The starting design is a nanobody directed at a DUF4259 domain-containing protein from Janibacter.

Target sequence: MILDEVLSAVQDDWVAEVEIYSLCLEAMSEEAGHDPDPVDVRAAAIEVAAGGVEQGLLVAGDLTRSGFVAWDLSPQESVARLREAWLGAAHPDVDWGEVAWFDSTEAGDARAGQSTSHS

Starting nanobody: QVQLQESGGGLVQPGGSLRLSCAASGSTSNILSTGWYRQAPGKQREQVATIYTERVTNYADSVKGRFTISRDNAKNTVYLQMNSLKPEDTAVYYCNARLKSREIYRGESWGQGTQVTVSS

Predicted starting complex, target first:
């Protein structure tokens, strides 16, 4: 699951939206045997991020000089903001800059631990 | 710590080309992404191009089709190839590296900038 890869990555550092995009690109390219349309990759990345936030596994926010600052929004409002930012982009290549950053919740940390069941 | 050194700026006629270089040194394995930003007199600094991987790049609308960002990992250097230059491209160009690190105080590094002047 791409979301589990995101949850694993966030254990080490905050995750930028471009990292989610890159994970989707890699997975979709492997499945298709060729590079998918960037619009389709963007749509997949949006749904991974939205799913993580809706399930209470990820928190969306900004990376500031003092670190990660969660958006002062409900999960539903955060998802709406994410979709608007990514769907509102007229030029997908430009808007991958600094749309959003992600941190994990306690539930996200727990799920990441289950995905790495090692002795 | 990551240090960035820009080079390749200068004076060029409209329609001309320049290639900017951003050489990174220090803890370069911590770099998540590298980008070029520019600031013209009296204007706010704006994103020009960023590169996360060779397959994942972003460009400002005003430069799409004219500028190409690329990198040479062996040299820890990111390039901005600027073609079909226009007077409105005149600015100081800054290199920025965003770091993948849990250091709370700093998540990015900036170069000192290189001047690009496109004179009619």
């Amino acid at each position: 699951m791409i979301l589990d890869e995101v949850l694993s990555a966030v254990q080490d550092d905050w995750v930028a939206e471009v990292e989610i995009y890159s994970l989707c690109l890699e997975a979709m390219s492997e499945e298709a045997g060729h590079d998918p349309d960037p619009v389709d990759v963007r749509a997949a990345a949006i749904e991974v991020a939205a799913g993580g936030v809706e399930q209470g596994l990820l928190v969306a926010g900004d990376l500031t000089r003092s670190g990660f600052v969660a958006w002062d929004l409900s999960p539903q409002e955060s998802v709406a903001r994410l979709r608007e930012a990514w769907l509102g982009a007229a030029h997908p290549d430009v808007d991958w800059g600094e749309v959003a950053w992600f941190d994990s919740t306690e539930a996200g940390d727990a799920r990441a631990g289950q995905s790495t069941s090692h002795s | 710590q990551v240090q960035l050194q820009e080079s390749g700026g200068g004076l060029v006629q409209p329609g001309g080309s320049l290639r900017l270089s951003c050489a990174a040194s220090g803890s370069t394995s911590n770099i998540l992404s590298t980008g070029w930003y520019r600031q013209a007199p009296g204007k706010q600094r704006e994103q020009v191009a960023t590169i996360y991987t060779e397959r994942v790049t972003n460009y400002a609308d005003s430069v799409k089709g004219r500028f190409t960002i690329s990198r040479d990992n062996a040299k820890n250097t990111v390039y901005l190839q600027m073609n079909s230059l226009k007077p409105e491209d005149t600015a100081v160009y800054y290199c920025n590296a965003r770091l993948k690190s849990r250091e709370i105080y700093r998540g990015e590094s900036w170069g000192q900038g290189t001047q690009v002047t496109v004179s009619s």

Numbering runs sequentially along each chain and follows no antibody scheme. All structures and changes in binding described here come from computation, not experiment.

The nanobody sits against an acidic surface with hydrophobic patches. In CDR1, Leu32 packs on the target's Glu19 and Trp101. In CDR2, Tyr52 and Val56 cover the target helix around Val18, Tyr21 and Ser22, while Asn58 rests on the target's Val94 and Trp96. Binder Arg55 lies across the target's Leu25, with a hydrogen bond to Ser29 and a salt bridge to Asp35. In CDR3, Lys100 pairs with target Glu19, Ser101 and Arg102 hold target Asp13, and Tyr105 leans on target Arg65. Framework residues Asp61 and Lys64 reach the target's His91.

Against the starting design, lysine in place of Asn58 with proline in place of Lys100 is predicted to make a much poorer binder. No reliable pose emerges. Proline cannot keep the salt bridge to target Glu19 and may distort CDR3, but the lysine beside target Trp96 could also contribute.

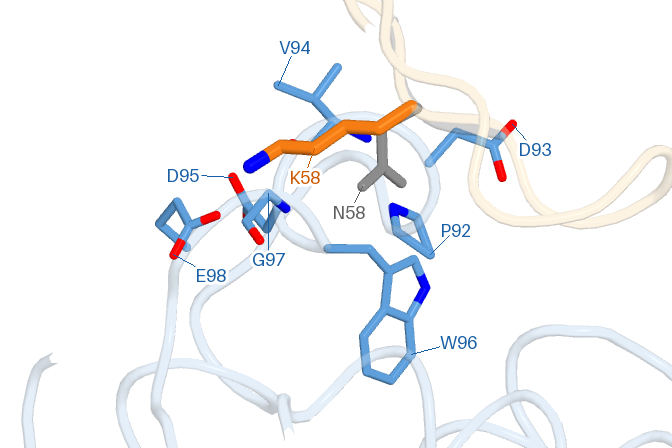
Lysine in place of Asn58, laid onto the earlier pose near target Val94, Asp95 and Trp96, with the old side chain gray, the new one orange and target residues blue. In every panel, a dashed line is a polar contact in that particular model; only those that persist from model to model count as bonds in the text.

When isoleucine in place of Val56 and tyrosine in place of Arg106 are introduced, predicted binding improves. Isoleucine keeps valine's contacts with target Tyr21 and Ser22 and extends to Leu25, plausibly filling this hydrophobic patch better. Neither residue at binder position 106 touches the target steadily. Binder Tyr52 trades packing on target Glu19 and Ser22 for a hydrogen bond to Asp95, and binder Lys64 loses its bond to target His91. Both substitutions enter the running best.

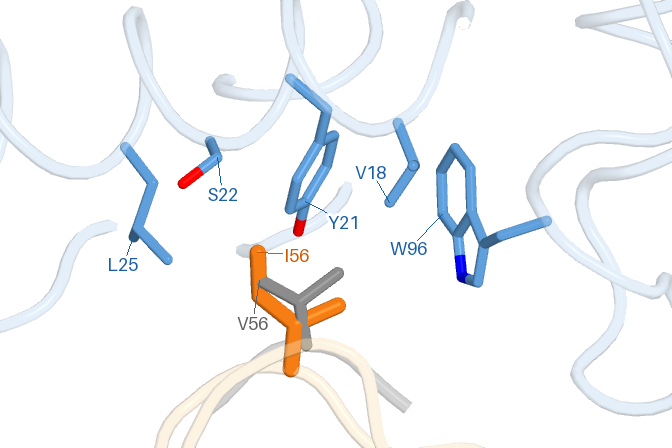
Isoleucine in place of Val56, beside target Tyr21, Ser22 and Leu25.

The binder with valine in place of Leu32 and phenylalanine in place of Tyr59 is expected to underperform the running best by a wide margin. The pose shifts, with Val32 meeting target Trp96 instead of Glu19 and Trp101, and binder Tyr52 losing its bond to target Asp95. Position 59 makes no steady contact either way, so suspicion falls on valine's shorter reach.

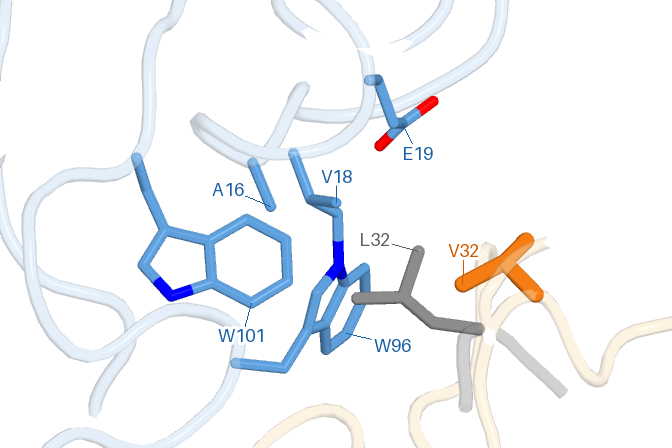
Valine in place of Leu32, with target Glu19, Trp96 and Trp101.

For asparagine in place of Leu32 with arginine in place of Ile104, computed binding is down. Asn32 also leaves target Glu19 and Trp101 for Trp96. Where Ile104 had no steady contact, arginine bonds to the target's Val10 backbone, packs on Trp14 and pairs with Asp103. These gains apparently fail to offset the losses, which include binder Tyr52's bond to target Asp95.

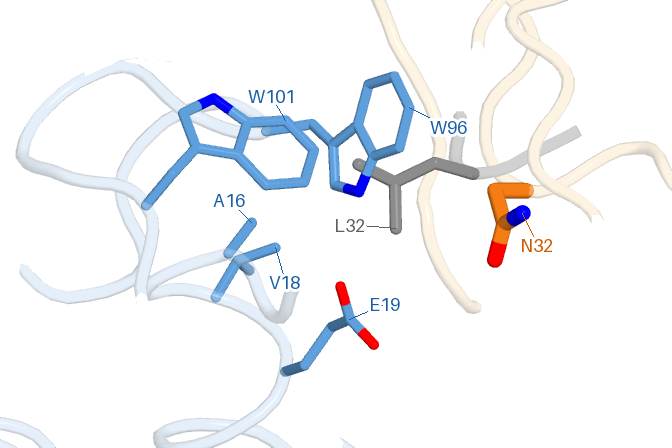
Asparagine in place of Leu32, near target Glu19, Trp96 and Trp101.

Against the running best, tryptophan in place of Thr53 with phenylalanine in place of Leu99 is predicted to leave a far poorer binder. The original residues only graze target Ser22 and Trp101, respectively, and the variant has no dependable pose. Bulky rings may crowd the interface or reshape the loops, though the contacts cannot settle this.

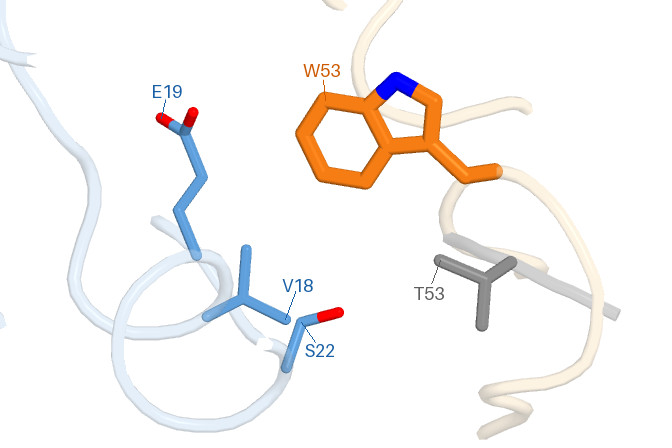
Tryptophan in place of Thr53, overlaid on the earlier pose by target Val18, Glu19 and Ser22.

With glutamine in place of Leu32 and tyrosine in place of Arg102, modelled binding weakens sharply, and the binder cannot be placed with confidence. In the running best, Arg102 bonds to the target's Val10 backbone, packs on Trp14 and forms salt bridges with Asp13 and Asp103. Tyrosine lacks the charge for that acidic site, while glutamine puts a polar group where leucine met target Trp101. Either could be costly.

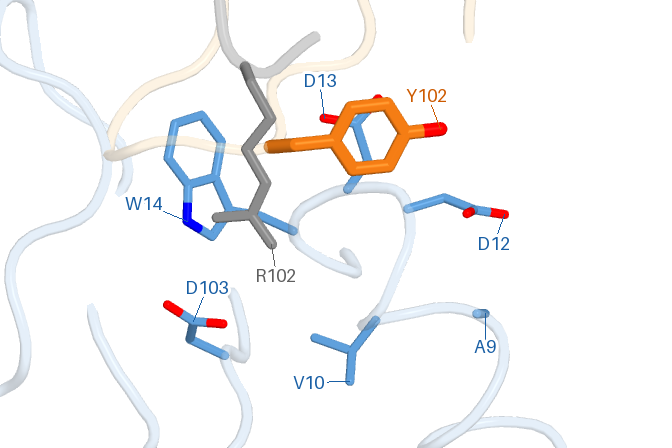
Tyrosine in place of Arg102, set on the earlier pose among target Val10, Asp13, Trp14 and Asp103.

The binder with glycine in place of Tyr105 is predicted to outbind the running best. The ring's contact with target Arg65 disappears, and glycine merely brushes target Trp14, Leu63, Thr64 and Gly67. Neighboring binder Tyr106, however, now packs on target Thr64 and forms a backbone-to-backbone hydrogen bond with it. Removing the side chain probably lets CDR3 settle against this strand, outweighing Tyr52's lost bond to target Asp95. Gly105 is carried forward.

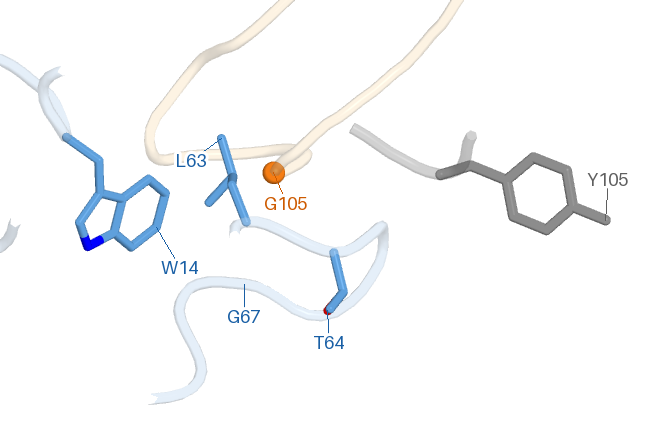
Glycine in place of Tyr105, with the old binder laid onto the new pose by target Trp14, Leu63, Thr64 and Gly67.

For arginine in place of Leu32 with glutamine in place of Arg55, predicted binding is far down. No convincing pose is found. Glutamine cannot reproduce the salt bridge to target Asp35, and arginine may fit poorly against target Trp101 despite the acidic Glu19 nearby.

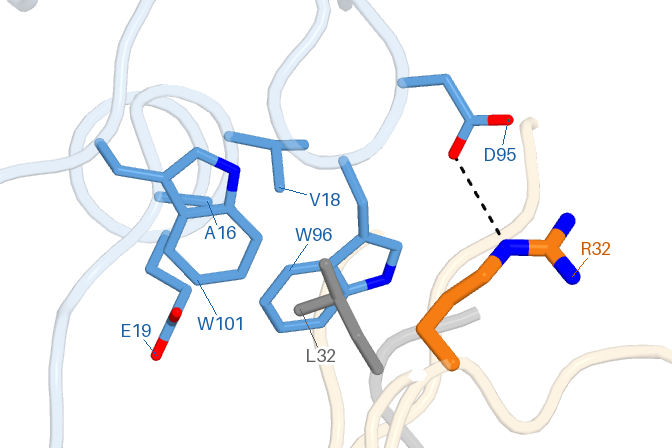
Arginine in place of Leu32, near target Glu19, Asp95 and Trp101.

Against the running best, tyrosine in place of Asn58 is predicted to leave binding about the same. Asparagine bonds to target Asp95 and packs on Trp96, whereas tyrosine lies along Asp93, Val94 and Asp95. Binder Gln47 and Tyr52 gain contact with target Asp95, but binder Ile56 loses target Trp96. The exchange looks even, and Asn58 stays.

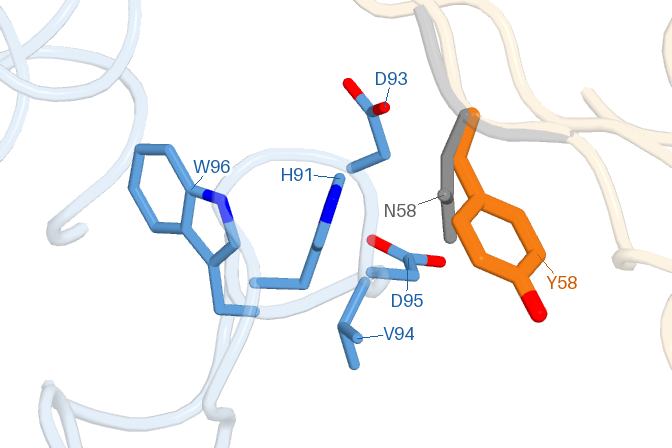
Tyrosine in place of Asn58, along the target loop from Asp93 to Trp96.

When phenylalanine in place of Leu32 and glycine in place of Ser101 enter the running best, computed binding is improved. Phenylalanine retains target Glu19 and Trp101 and adds Ala16 and Val18, suggesting that a broad nonpolar ring fills this site more fully. Glycine, like serine, only skims target Asp13 and Trp14, though its flexibility could help. Both are kept.

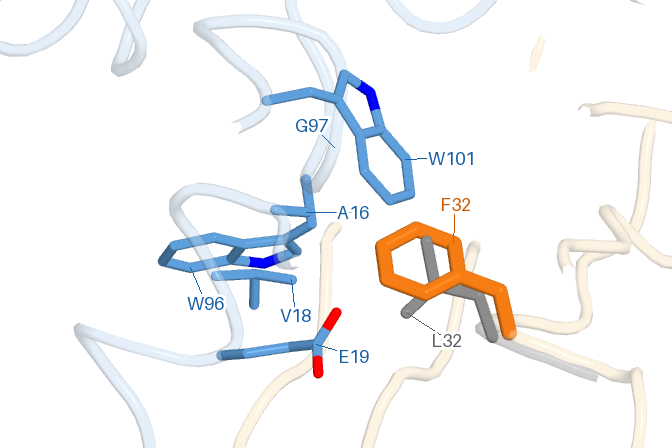
Phenylalanine in place of Leu32, among target Ala16, Val18, Glu19 and Trp101.

The binder with tryptophan in place of Tyr52 and glutamate in place of Arg98 is expected to trail the running best. Tryptophan spreads beyond target Val18 and Glu19 to Ala16, Trp96, Gly97 and Trp101. Meanwhile binder Phe32 loses target Ala16 and Val18, as though the rings compete, and binder Ile56 loses target Leu25. Glutamate forfeits Arg98's salt bridge to target Asp95 and its bond to the Trp96 backbone, and may be repelled by this acidic loop.

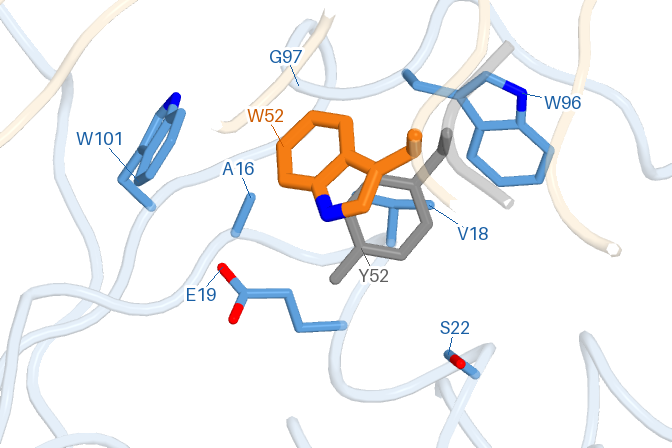
Tryptophan in place of Tyr52, with target Val18, Glu19, Trp96 and Trp101.

For tyrosine in place of Arg102 with valine in place of Tyr106, the prediction is a steep drop in binding. The pose is unresolved. Arginine's salt bridge to target Asp103 goes, as does the ring that packs on target Leu63 and Thr64. The earlier Tyr102 variant fared similarly, which implicates the missing arginine without isolating it.

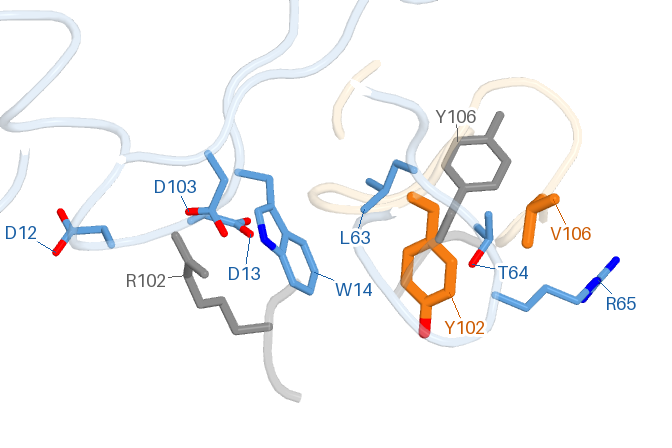
Tyrosines and their counterparts at binder positions 102 and 106 (tyrosine for Arg102, valine for Tyr106), laid onto the earlier pose by target Asp13, Leu63, Thr64 and Asp103.

Against the running best, valine in place of Phe32 with leucine in place of Ile56 is predicted to give a much poorer binder. Valine makes no steady contact, vacating the site that phenylalanine filled. Leucine keeps target Tyr21, Ser22 and Leu25 but exchanges Val18 and Trp96 for Asp93. Binder Arg55 also loses its bond to target Ser29, and binder Tyr106 its packing on target Thr64. Valine again seems too small.

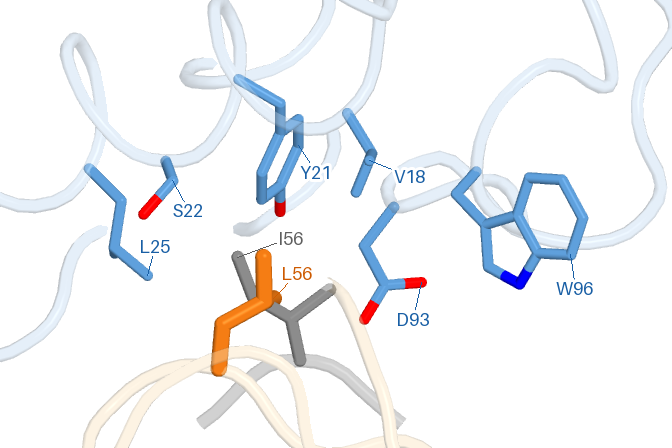
Leucine in place of Ile56, beside target Tyr21, Ser22, Leu25 and Asp93.

Introducing tyrosine in place of Phe32 and glutamate in place of Tyr106 weakens modelled binding. Tyr32 keeps only target Trp101, perhaps because its hydroxyl is hard to accommodate, and binder Arg98 lets go of target Asp95 and Trp96. Glu106 preserves the packing on target Leu63 and Thr64 and the backbone bond, although its charge may be unwelcome on an acidic target.

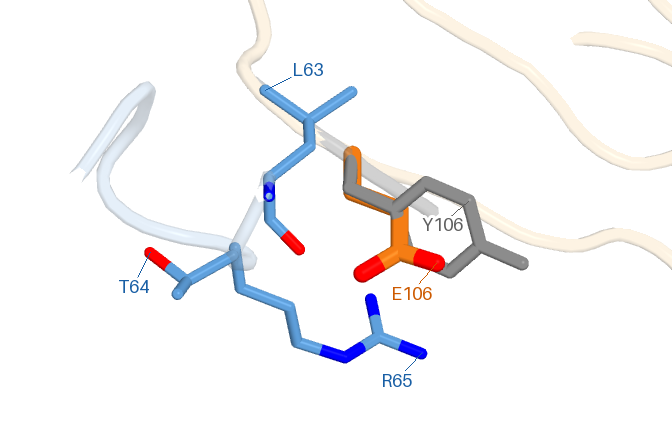
Glutamate in place of Tyr106, against target Leu63, Thr64 and Arg65.

The binder with lysine in place of Gly101 and glutamate in place of Arg102 is predicted to fall far short of the running best. It finds no trustworthy pose. Glutamate would bring negative charge toward target Asp13 and Asp103, and lysine adds bulk where glycine just skirts target Asp13 and Trp14.

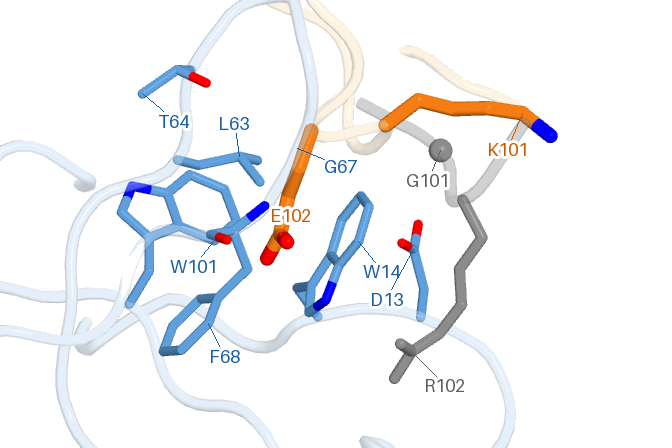
Lysine in place of Gly101 and glutamate in place of Arg102, overlaid on the earlier pose near target Asp13 and Trp14.

For phenylalanine in place of Arg55 with methionine in place of Thr57, expected binding is sharply down. Here too the pose is uncertain. Phenylalanine might cover target Leu25, but it cannot replace arginine's bonds to Ser29 and Asp35. Thr57 makes only glancing contact with target Trp96, so methionine's role is unclear.

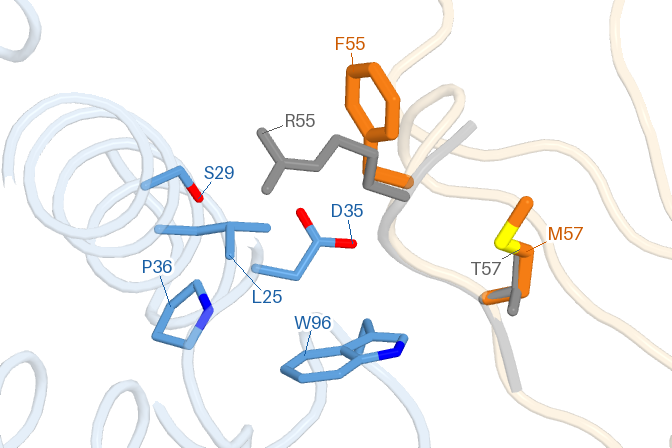
Phenylalanine in place of Arg55 and methionine in place of Thr57, set on the earlier pose by target Leu25, Ser29, Asp35 and Trp96.

The best design overall carries Phe32, Ile56, Gly101, Gly105 and Tyr106. It is predicted to bind far better than the start, with a confidently modelled interface.

Final nanobody: QVQLQESGGGLVQPGGSLRLSCAASGSTSNIFSTGWYRQAPGKQREQVATIYTERITNYADSVKGRFTISRDNAKNTVYLQMNSLKPEDTAVYYCNARLKGREIGYGESWGQGTQVTVSS

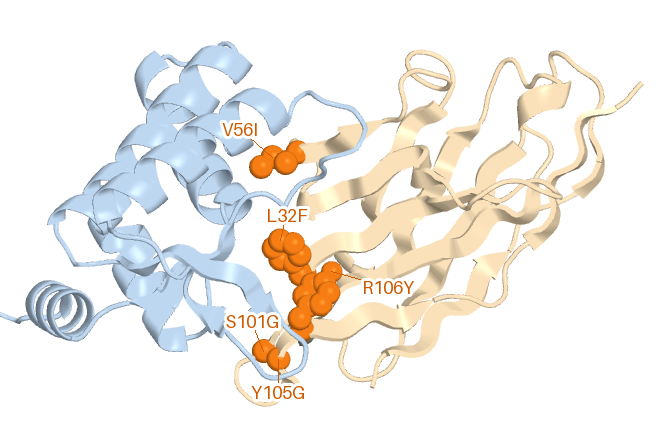
The final complex, with the target pale blue, the binder pale orange and side chains that differ from the start as orange spheres.

For this target, the predictions favor a hydrophobic center surrounded by positive charge. Binder position 32 suits a sizeable nonpolar side chain, with phenylalanine covering target Ala16, Val18, Glu19 and Trp101. Alongside it, binder Tyr52 covers target Val18 and Glu19, and binder Ile56 spans target Tyr21, Leu25 and Trp96. Around that center, binder Arg55 pairs with target Asp35, Arg98 with Asp95, Lys100 with Asp13 and Glu19, and Arg102 with Asp103. Glycine is favored at binder position 105, apparently letting the backbone of Tyr106 meet target Thr64, while position 58 tolerates asparagine or tyrosine.

The predictions disfavor variants that remove any of those basic residues, put a small, polar or charged side chain at position 32, or add bulk at 52, 53 and 99. These cautions all rest on paired substitutions, so each position's individual share remains an inference.